# Side-chain replacements in a nanobody against a cellulose monooxygenase

The target was lytic cellulose monooxygenase (C4-dehydrogenating).

Target sequence: MKVLATLLASVGLVAAHGYVDNATIGGQYYQFYQPYMDPYMGNNKPQRISRSIPGNGPVENVDSIDVQCNAGSVPAPLHAPAAAGSTVTLHWTLWPDSHMGPVITYMARCPDSGCQNWSPGTSAVWFKIKEGGREGTSNNWAATPLMKSPATYQYTIPSCIRPGYYLVRHEIIALHAAWAYPGAQFYPGCHQLQVTGGGSANPSNLVSFPGAYKSTDPGVTYDAYRAQPYTIPGPAVFTC

Starting nanobody, numbered sequentially along the chain: EVQLVESGGGLVQAGGSLRLSCVASGIILSRIYTAWYRQPPGNERDWVATIDRGSTFYADSVKGRFTVSRDNAKNTLYLQMNSLEPEDTATYYCWDNEHQIWGQGTLVTVSS

Modelled complex:
């Protein structure tokens, strides 16, 4: 992490990027992993519910494992308790107004022993729980509200899923350079929940990361500077 | 446009002190997380000190010698650097986490 030479290059050459820096879950505040502080704290590193990320830069290769939870991501030690059917509020660092695109949220069931020693690899385990894209052909995108403080985004945990441990994958796809592939910029992050209550549903239509997105998808190779409809990549939203 | 402007760098003898300032313009400095980093000549940028809400954190190499503080009324982040060593020679940058921006840097040179 101290080798964040990529951090130096990222800051010097690109518009501001971002990540989820905190959340309110079950009425409790959780500071997420801080890529510019946590790696330097040694034995004093805070225990997090969110998986590590290398910085504020994008993932650009849809076929890389990095598209799942960001580059070099490792499991976090903790989980946030949250009731099925409850709302999670995520706070992004202020999103650049040049980086229009969709916001998409997935969940995956971790082992019954928890998420803290588990990663899904290339298994098809992910179901989509919320998506937002382009409003018609307008310049209003799901990412647009995140461009002003407070940069908050909410998702609701499906009320019908089995209680247990879940990994949440939440991302913005920035489309400001996406008219050709490579070009789309993926900003994924993952955090860990202990879902309480709920029901007995086992979501179907599961996808993998990498796998769910293709370079040729109309939601991945897309000219955002044309007034045209946007097809959000990945599967349909799971509903109870 | 958001700007962070560092000042207070210069040449100092080992054992000396400097106080760096980082003044924000065009925005209010983050009340949550702001930090100092440094880049020694020919090397990677390293974390130095953070103020995160009301708490301060320091890299082991500077702990006890450097103090970070923030003056909200002046929209300014400070780094008080005491007992300077030649290894502290670097360009010092401030960082605002909310806006994801760096300052332009101020050079500190500690003569042996």
């Amino acid at each position: 992490m101290k080798v964040l030479a990529t951090l130096l290059a990222s800051v010097g050459l690109v518009a501001a990027h971002g990540y989820v820096d905190n959340a309110t879950i079950g009425g409790q505040y959780y500071q997420f992993y801080q890529p510019y502080m946590d790696p330097y704290m040694g034995n004093n590193k805070p225990q997090r519910i969110s998986r590590s990320i290398p910085g504020n830069g994008p993932v650009e290769n849809v076929d890389s494992i990095d598209v799942q939870c960001n580059a070099g991501s490792v499991p976090a030690p903790l989980h946030a308790p949250a009731a099925a059917g409850s709302t999670v509020t995520l706070h992004w660092t202020l999103w650049p107004d040049s980086h229009m695109g969709p916001v998409i949220t997935y969940m995956a069931r971790c082992p019954d022993s928890g998420c803290q020693n588990w990663s899904p690899g290339t298994s098809a385990v992910w179901f989509k729980i919320k998506e937002g894209g382009r409003e018609g052909t307008s310049n209003n995108w799901a990412a647009t509200p995140l461009m002003k403080s407070p940069a908050t985004y909410q998702y609701t945990i499906p009320s019908c899923i089995r209680p247990g441990y879940y990994l949440v994958r939440h991302e913005i796809i920035a489309l400001h350079a996406a008219w050709a592939y490579p070009g789309a910029q993926f900003y994924p992050g993952c955090h860990q929940l202990q879902v309480t209550g709920g029901g007995s549903a086992n979501p179907s239509n599961l996808v993998s990361f990498p796998g769910a997105y293709k370079s040729t998808d109309p939601g991945v190779t897309y000219d955002a500077y044309r007034a045209q409809p946007y097809t959000i990549p990945g599967p349909a939203v799971f509903t109870c | 446009e958001v700007q962070l402007v560092e000042s207070g760098g210069g040449l100092v003898q080992a054992g000396g002190s400097l106080r760096l300032s980082c003044v924000a313009s065009g925005i209010i400095l983050s009340r949550i997380y702001t930090a100092w980093y440094r880049q020694p000549p020919g090397n990677e940028r390293d974390w130095v000190a953070t103020i995160d809400r009301g708490s301060t954190f320091y890299a082991d190499s500077v702990k006890g010698r450097f103090t970070v503080s923030r003056d909200n009324a002046k929209n300014t982040l400070y780094l008080q650097m005491n007992s300077l060593e030649p290894e502290d020679t670097a360009t010092y940058y401030c960082w605002d986490n909310e806006h994801q921006i760096w300052g332009q840097g101020t050079l500190v040179t500690v003569s042996s």

Nothing was measured in an assay; all structures and effects on binding were predicted by a model.

## Tyr33 to Ile, Arg53 to Asn, Trp95 to Lys, Glu98 to Tyr

The first mutant changed all three CDR loops. Binder Tyr33, Arg53 and Trp95 had rested against target Met37, Tyr29 and Tyr36, respectively, while Glu98 hydrogen-bonded to target Ser149. The mutant was predicted to be a weaker binder, so the starting design remained the parent sequence. It could not be placed reliably on the target, leaving the cause open.

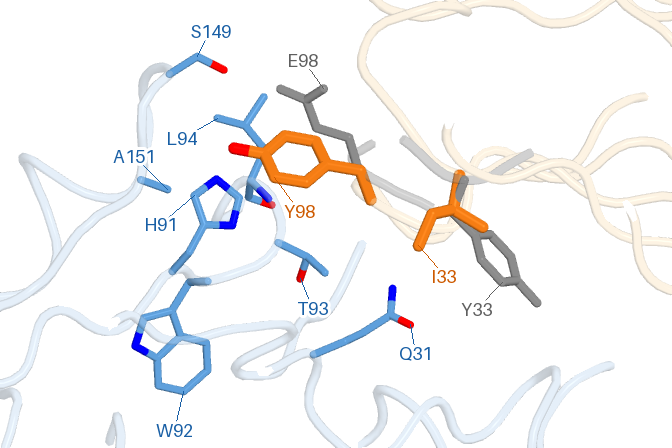
Glu98 to Tyr and Tyr33 to Ile overlaid on the parent's pose near target Gln31, His91 and Ser149, with old side chains gray, new ones orange and target residues blue. In every panel, a dashed line is a polar contact in that particular model; the description keeps to bonds found in a majority of the models.

## Tyr33 to Asp, Asp52 to Glu

Binder Tyr33 had touched target Met37, and Asp52 had hydrogen-bonded to target Gln31. After these replacements the modelled interface was less stable, and neither was kept. No dependable binding geometry emerged, but a carboxylate may be a poor neighbor for nonpolar methionine.

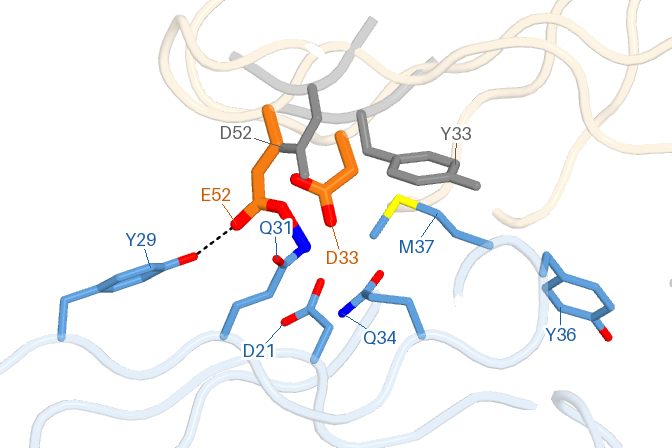
Tyr33 to Asp and Asp52 to Glu near target Tyr29, Gln31 and Met37.

## Ser55 to Thr, Asn97 to Gln, Glu98 to His, His99 to Tyr

In CDR3, Asn97 had hydrogen-bonded to target Tyr19, Glu98 had bonded to target Ser149 and the Leu94 backbone, and His99 had grazed Leu94. Binder Ser55 had no lasting contact. Following the four replacements, predicted binding was enhanced, and this mutant became the parent sequence.

Gln97 bonded to target Tyr19, Asp21 and Gln34, probably helped by its extra methylene. His98 kept the earlier bonds and added one to target His91, while Tyr99 lay against Leu94. Nearby, binder Gln100 traded target Tyr19 for bonds to Thr93 and the His17 backbone. Thr55 stayed out of contact. The richer CDR3 network likely helped, though no single replacement could be credited.

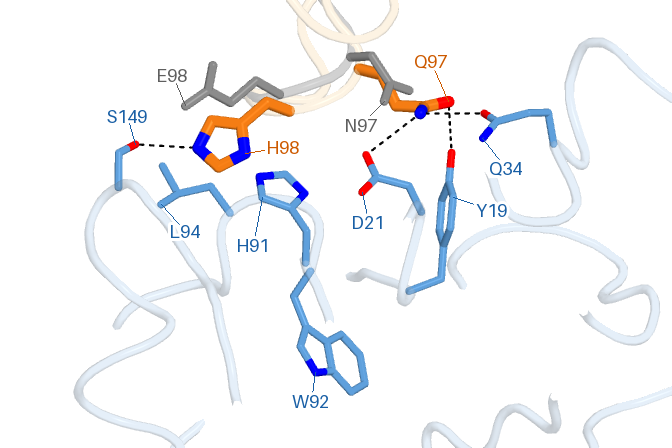
Glu98 to His and Asn97 to Gln with target Tyr19, Asp21, Gln34 and His91.

## Ile32 to Leu, Asp52 to Ile

Binder Ile32 had leaned on target Tyr29, and Asp52 had hydrogen-bonded to target Tyr29 and Gln31. This mutant was computed to be a far weaker binder and was dropped. Its placement was uncertain, but an isoleucine side chain cannot accept hydrogen bonds, which may have contributed.

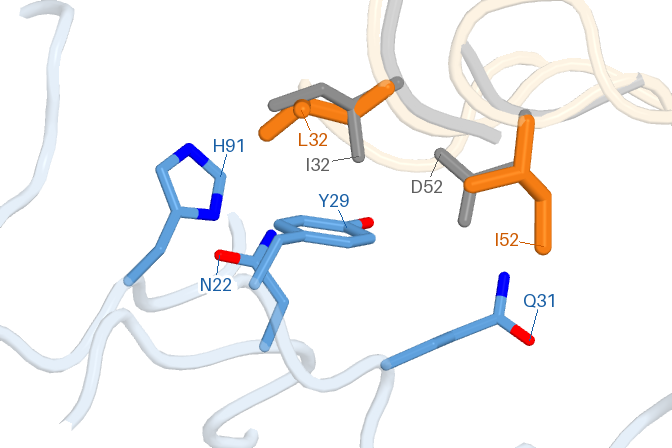
Asp52 to Ile and Ile32 to Leu overlaid on the parent's pose near target Tyr29 and Gln31.

## His98 to Ser

Binder His98 had hydrogen-bonded to target His91 and Ser149 while nestling against His91 and Leu94. With serine there, the predicted interface was much less stable, and histidine stayed. The model found no convincing arrangement. Serine can form hydrogen bonds but was presumably too short to span these partners.

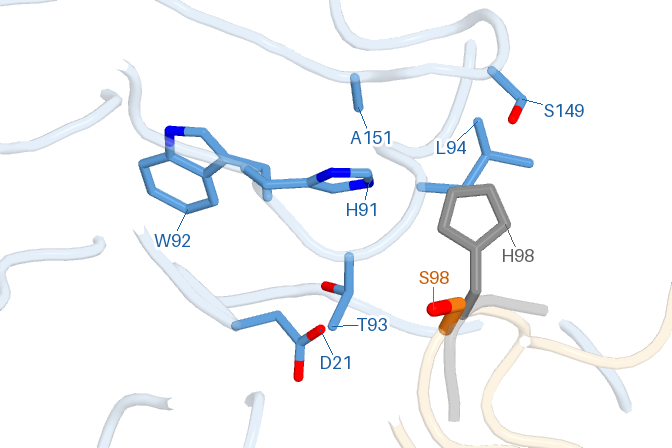
His98 to Ser with target His91, Leu94 and Ser149.

## Tyr33 to Asp, Thr50 to Pro, Tyr58 to Phe, Tyr99 to Leu

Binder Tyr33 had touched target Gln34 and Met37, Thr50 had also met Met37, and Tyr99 had covered target Leu94. Tyr58 had no regular partner. Following these replacements, predicted binding was sharply reduced, and the parent sequence stood. The new contacts could not be established. Proline removes a backbone hydrogen-bond donor and might have distorted the binder, one of several possible causes.

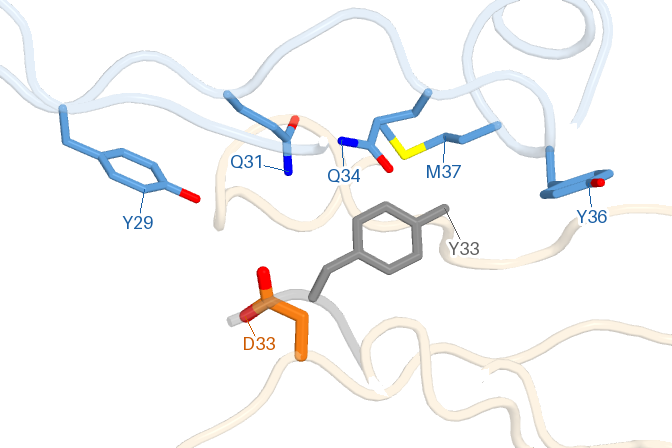
Tyr33 to Asp overlaid on the parent's pose near target Gln34 and Met37.

## Thr50 to Ile, Phe57 to Leu, Gln97 to Asn, Tyr99 to Val

Binder Thr50 and Phe57 had shared target Met37, with Phe57 also reaching Met41 and Pro46. Gln97 had bonded to target Tyr19, Asp21 and Gln34, and Tyr99 had met Leu94. The mutant was predicted to bind far more weakly and was discarded. It had no trustworthy pose, though shrinking three contacting side chains could have cost both packing and polar reach.

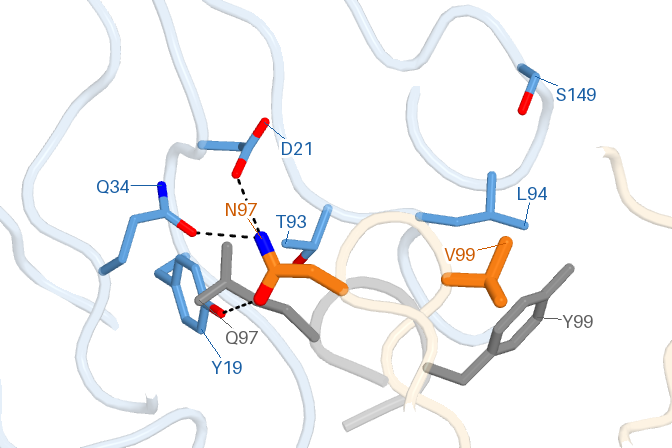
Gln97 to Asn and Tyr99 to Val with target Tyr19, Asp21, Gln34 and Leu94.

## Thr50 to Pro, Gln97 to Arg, His98 to Lys, Tyr99 to Leu

Binder Thr50 and Tyr99 had contacted target Met37 and Leu94, while Gln97 and His98 formed the hydrogen bonds around target Tyr19 and His91. The interface was expected to be much less stable afterward, and nothing was carried forward. The geometry was unresolved. Two long, positive side chains may have fitted the polar network badly, although the proline was also suspect.

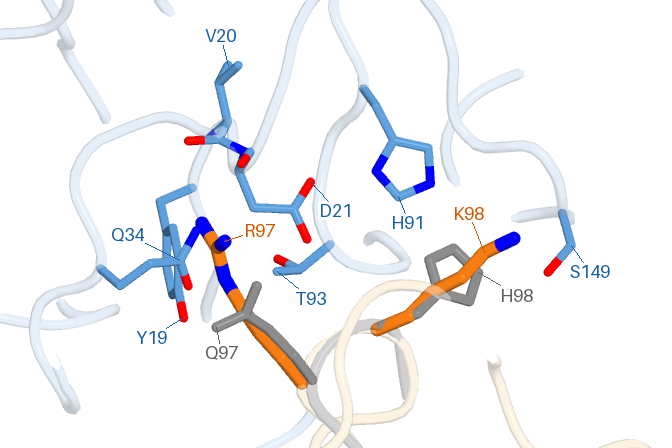
Gln97 to Arg and His98 to Lys overlaid on the parent's pose near target Tyr19, Asp21 and His91.

## Ile32 to Ala, Tyr33 to His, His98 to Phe, Tyr99 to Phe

In CDR1, Ile32 had touched target Tyr29, and Tyr33 had touched Gln34 and Met37. In CDR3, His98 had bonded to target His91 and Ser149, and Tyr99 had met Leu94. Following the replacements, computed binding fell steeply, and the mutant was set aside. No clear pose was found. Phenylalanine at 98 kept a ring but lacked histidine's polar nitrogens, a possible contributor.

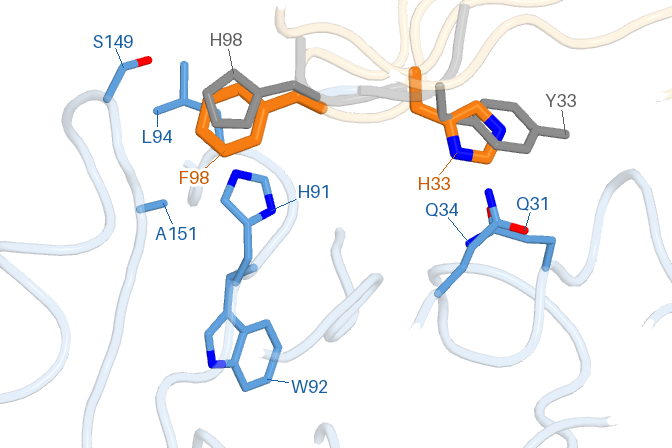
His98 to Phe and Tyr33 to His overlaid on the parent's pose near target Gln34, His91 and Ser149.

## Thr34 to Val, Gly54 to Ala, Phe57 to Tyr, His98 to Glu

Binder Phe57 had lain across target Met37, Met41 and Pro46, and His98 had bonded to target His91 and Ser149. Thr34 and Gly54 had no persistent contacts. The mutant was predicted to be a stronger binder and became the parent sequence.

Tyr57 preserved the aromatic packing. Glu98 lost the hydrogen bond to His91 but still touched it, and kept the bonds to Ser149 and the target Leu94 backbone. Val34 and Ala54 gained no partners, so these contacts did not explain the improvement.

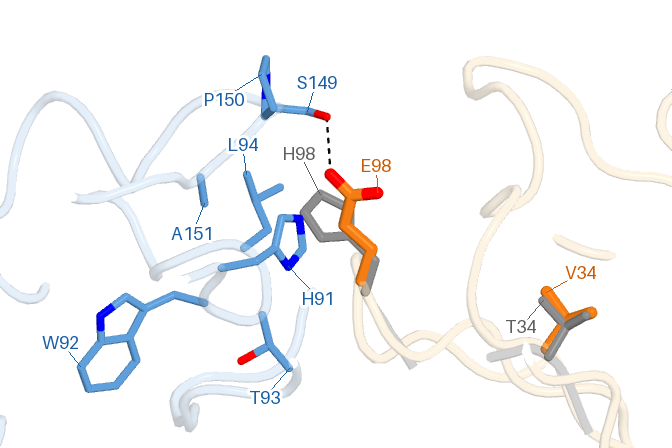
His98 to Glu and Thr34 to Val, with target His91, Leu94 and Ser149.

## Asp52 to Tyr, Gln97 to Lys

Binder Asp52 had hydrogen-bonded to target Tyr29 and Gln31, and Gln97 to target Tyr19 and Asp21. After both replacements the modelled interface was far less stable, and the parent sequence was retained. The mutant could not be positioned with confidence. Lysine might seem a natural partner for Asp21, but changing size and charge at both sites probably upset their hydrogen bonding.

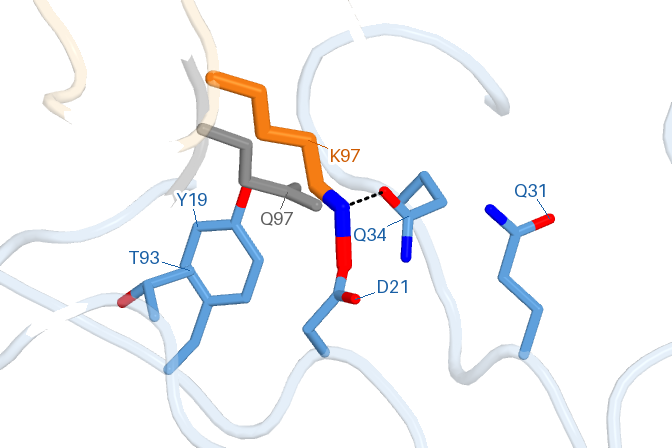
Gln97 to Lys with target Tyr19, Asp21 and Gln34.

## Tyr33 to Leu

Binder Tyr33 had rested against target Gln34 and Met37. Following its replacement by leucine, predicted binding was enhanced, and Leu33 entered the parent sequence.

Leucine touched only Gln34, so added contact was not the reason. A smaller nonpolar side chain may simply have fitted more easily. The similar isoleucine had appeared in the first mutant, but three accompanying replacements obscured its effect.

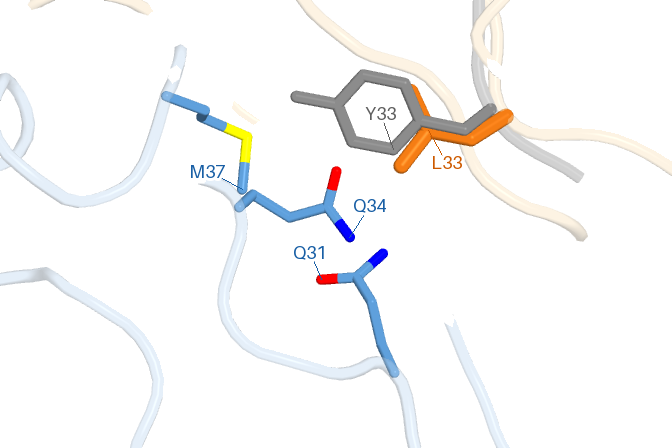
Tyr33 to Leu with target Gln31, Gln34 and Met37.

## Tyr99 to Asn

Binder Tyr99 had lain against target Leu94. The asparagine mutant was computed to be a much weaker binder, so tyrosine stayed. Although no reliable structure resulted, a small polar amide probably could not replace the broad surface that the ring offered to leucine.

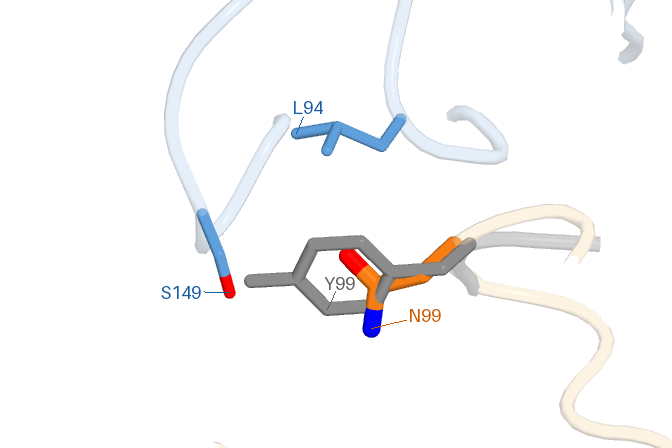
Tyr99 to Asn overlaid on the parent's pose near target Leu94 and Ser149.

## Arg53 to Gly

Binder Arg53 had pressed against target Tyr29. With glycine there, the predicted interface was far less stable, and arginine was kept. Gly53 made no sustained contact. Removing the side chain likely left the tyrosine ring uncovered and may also have loosened CDR2.

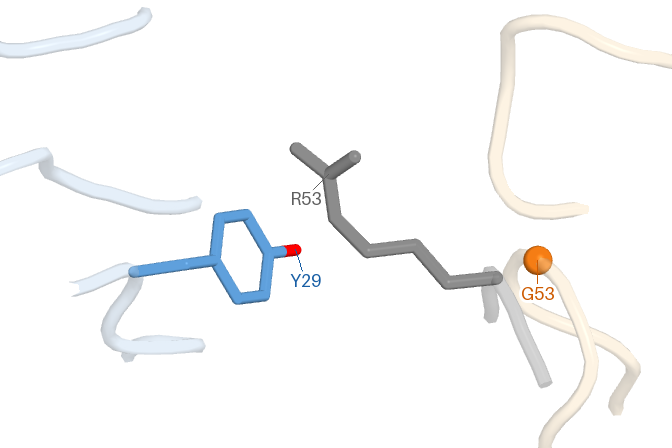
Arg53 to Gly beside target Tyr29.

## Ile32 to Val, Ile101 to Ala

In this parent sequence, neither binder isoleucine touched the target consistently. Following the two replacements, modelled binding was enhanced, and both were carried forward. Val32 and Ala101 also lacked regular partners, so contacts offered no explanation. An indirect effect on loop shape was possible.

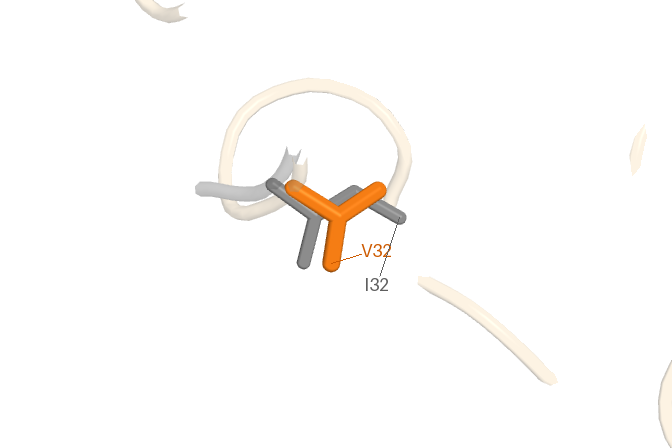
Ile32 to Val, with no target residue near enough to be drawn.

## Arg31 to Glu, Ala54 to Gly, Gln97 to Asn, Glu98 to Arg

Binder Gln97 had bonded to target Tyr19, Asp21 and Gln34, while Glu98 engaged target His91, Leu94 and Ser149. Arg31 and Ala54 had no lasting contacts. The mutant was predicted to be a far weaker binder and was not adopted.

Asn97 still bonded to Asp21 and Gln34 but lost Tyr19, and Arg98 kept only the backbone bond to Leu94. Binder Asp52 lost its packing against target Tyr29, and Tyr57 its bond to target Gln31. A new bond from binder Tyr99 to Ser149 apparently could not compensate for the thinner network.

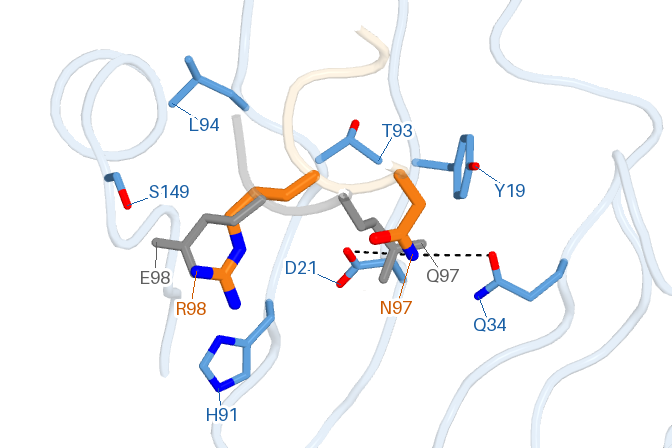
Gln97 to Asn and Glu98 to Arg with target Tyr19, Asp21, His91 and Ser149.

## Arg53 to Phe, Ala59 to Phe, Glu98 to Phe, Gln100 to Leu

Binder Arg53 had touched target Tyr29, and Ala59 had brushed target Met1. Glu98 had hydrogen-bonded to target Ser149, and Gln100 to target Asn56, Thr93 and the His17 backbone. After these replacements the computed interface was much less stable, and the parent sequence stood. No pose was dependable, but the nonpolar side chains at 98 and 100 could not have supplied those bonds, a likely cost.

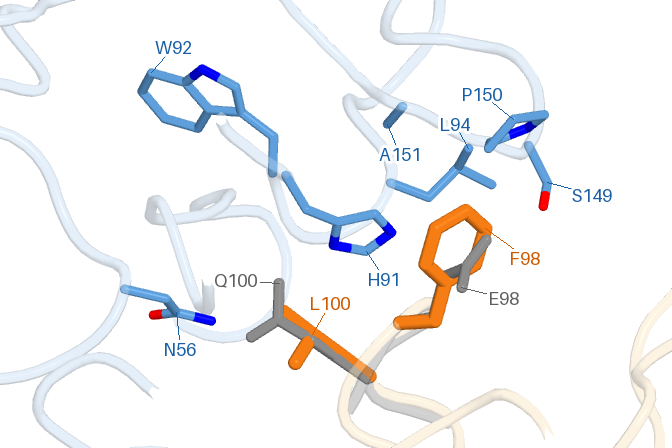
Gln100 to Leu and Glu98 to Phe overlaid on the parent's pose near target Asn56, His91 and Ser149.

## The resulting design and the target's preferences

The best design was the mutant that added Ile32 to Val and Ile101 to Ala. It also carried Tyr33 to Leu, Thr34 to Val, Gly54 to Ala, Ser55 to Thr, Phe57 to Tyr, Asn97 to Gln and His99 to Tyr. It was predicted to bind far better than the start, with a confidently modelled interface.

Final sequence: EVQLVESGGGLVQAGGSLRLSCVASGIILSRVLVAWYRQPPGNERDWVATIDRATTYYADSVKGRFTVSRDNAKNTLYLQMNSLEPEDTATYYCWDQEYQAWGQGTLVTVSS

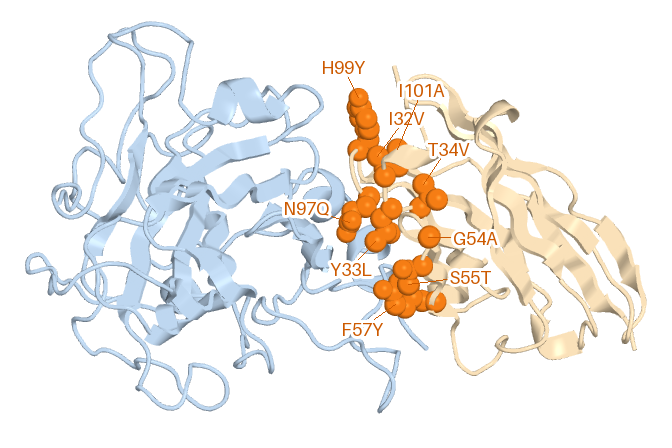
The final complex, with the target pale blue, the binder pale orange and side chains that differ from the start as orange spheres.

The predictions favored a CDR3 with polar side chains long enough to bridge several partners. Gln97 joined target Tyr19, Asp21 and Gln34, and Gln100 joined target His17, Asn56 and Thr93. At binder position 98, either glutamate or histidine reached target His91 and Ser149 while the backbone paired with Leu94. Beside it, a broad tyrosine ring at 99 suited that leucine.

In CDR2, the favored designs kept a small hydrogen-bond acceptor, Asp52, facing target Tyr29 and Gln31, and the long Arg53 against Tyr29. In CDR1, leucine was preferred to tyrosine at 33, beside target Gln34. The target's hydrophobic patch of Tyr36, Met37, Met41 and Pro46 was covered by binder Thr50 and the aromatic Tyr37, Trp47, Tyr57 and Trp95, although none of these was tested alone.

The clearest things to avoid, each predicted to weaken binding greatly on its own, were glycine at 53, serine at 98 and asparagine at 99. Aspartate at 33, proline at 50, bulky hydrophobic residues at 52, positive charges at 97 or 98, and nonpolar side chains at 98 or 100 also appeared only in disfavored mutants, but always alongside other replacements, so those warnings were less certain.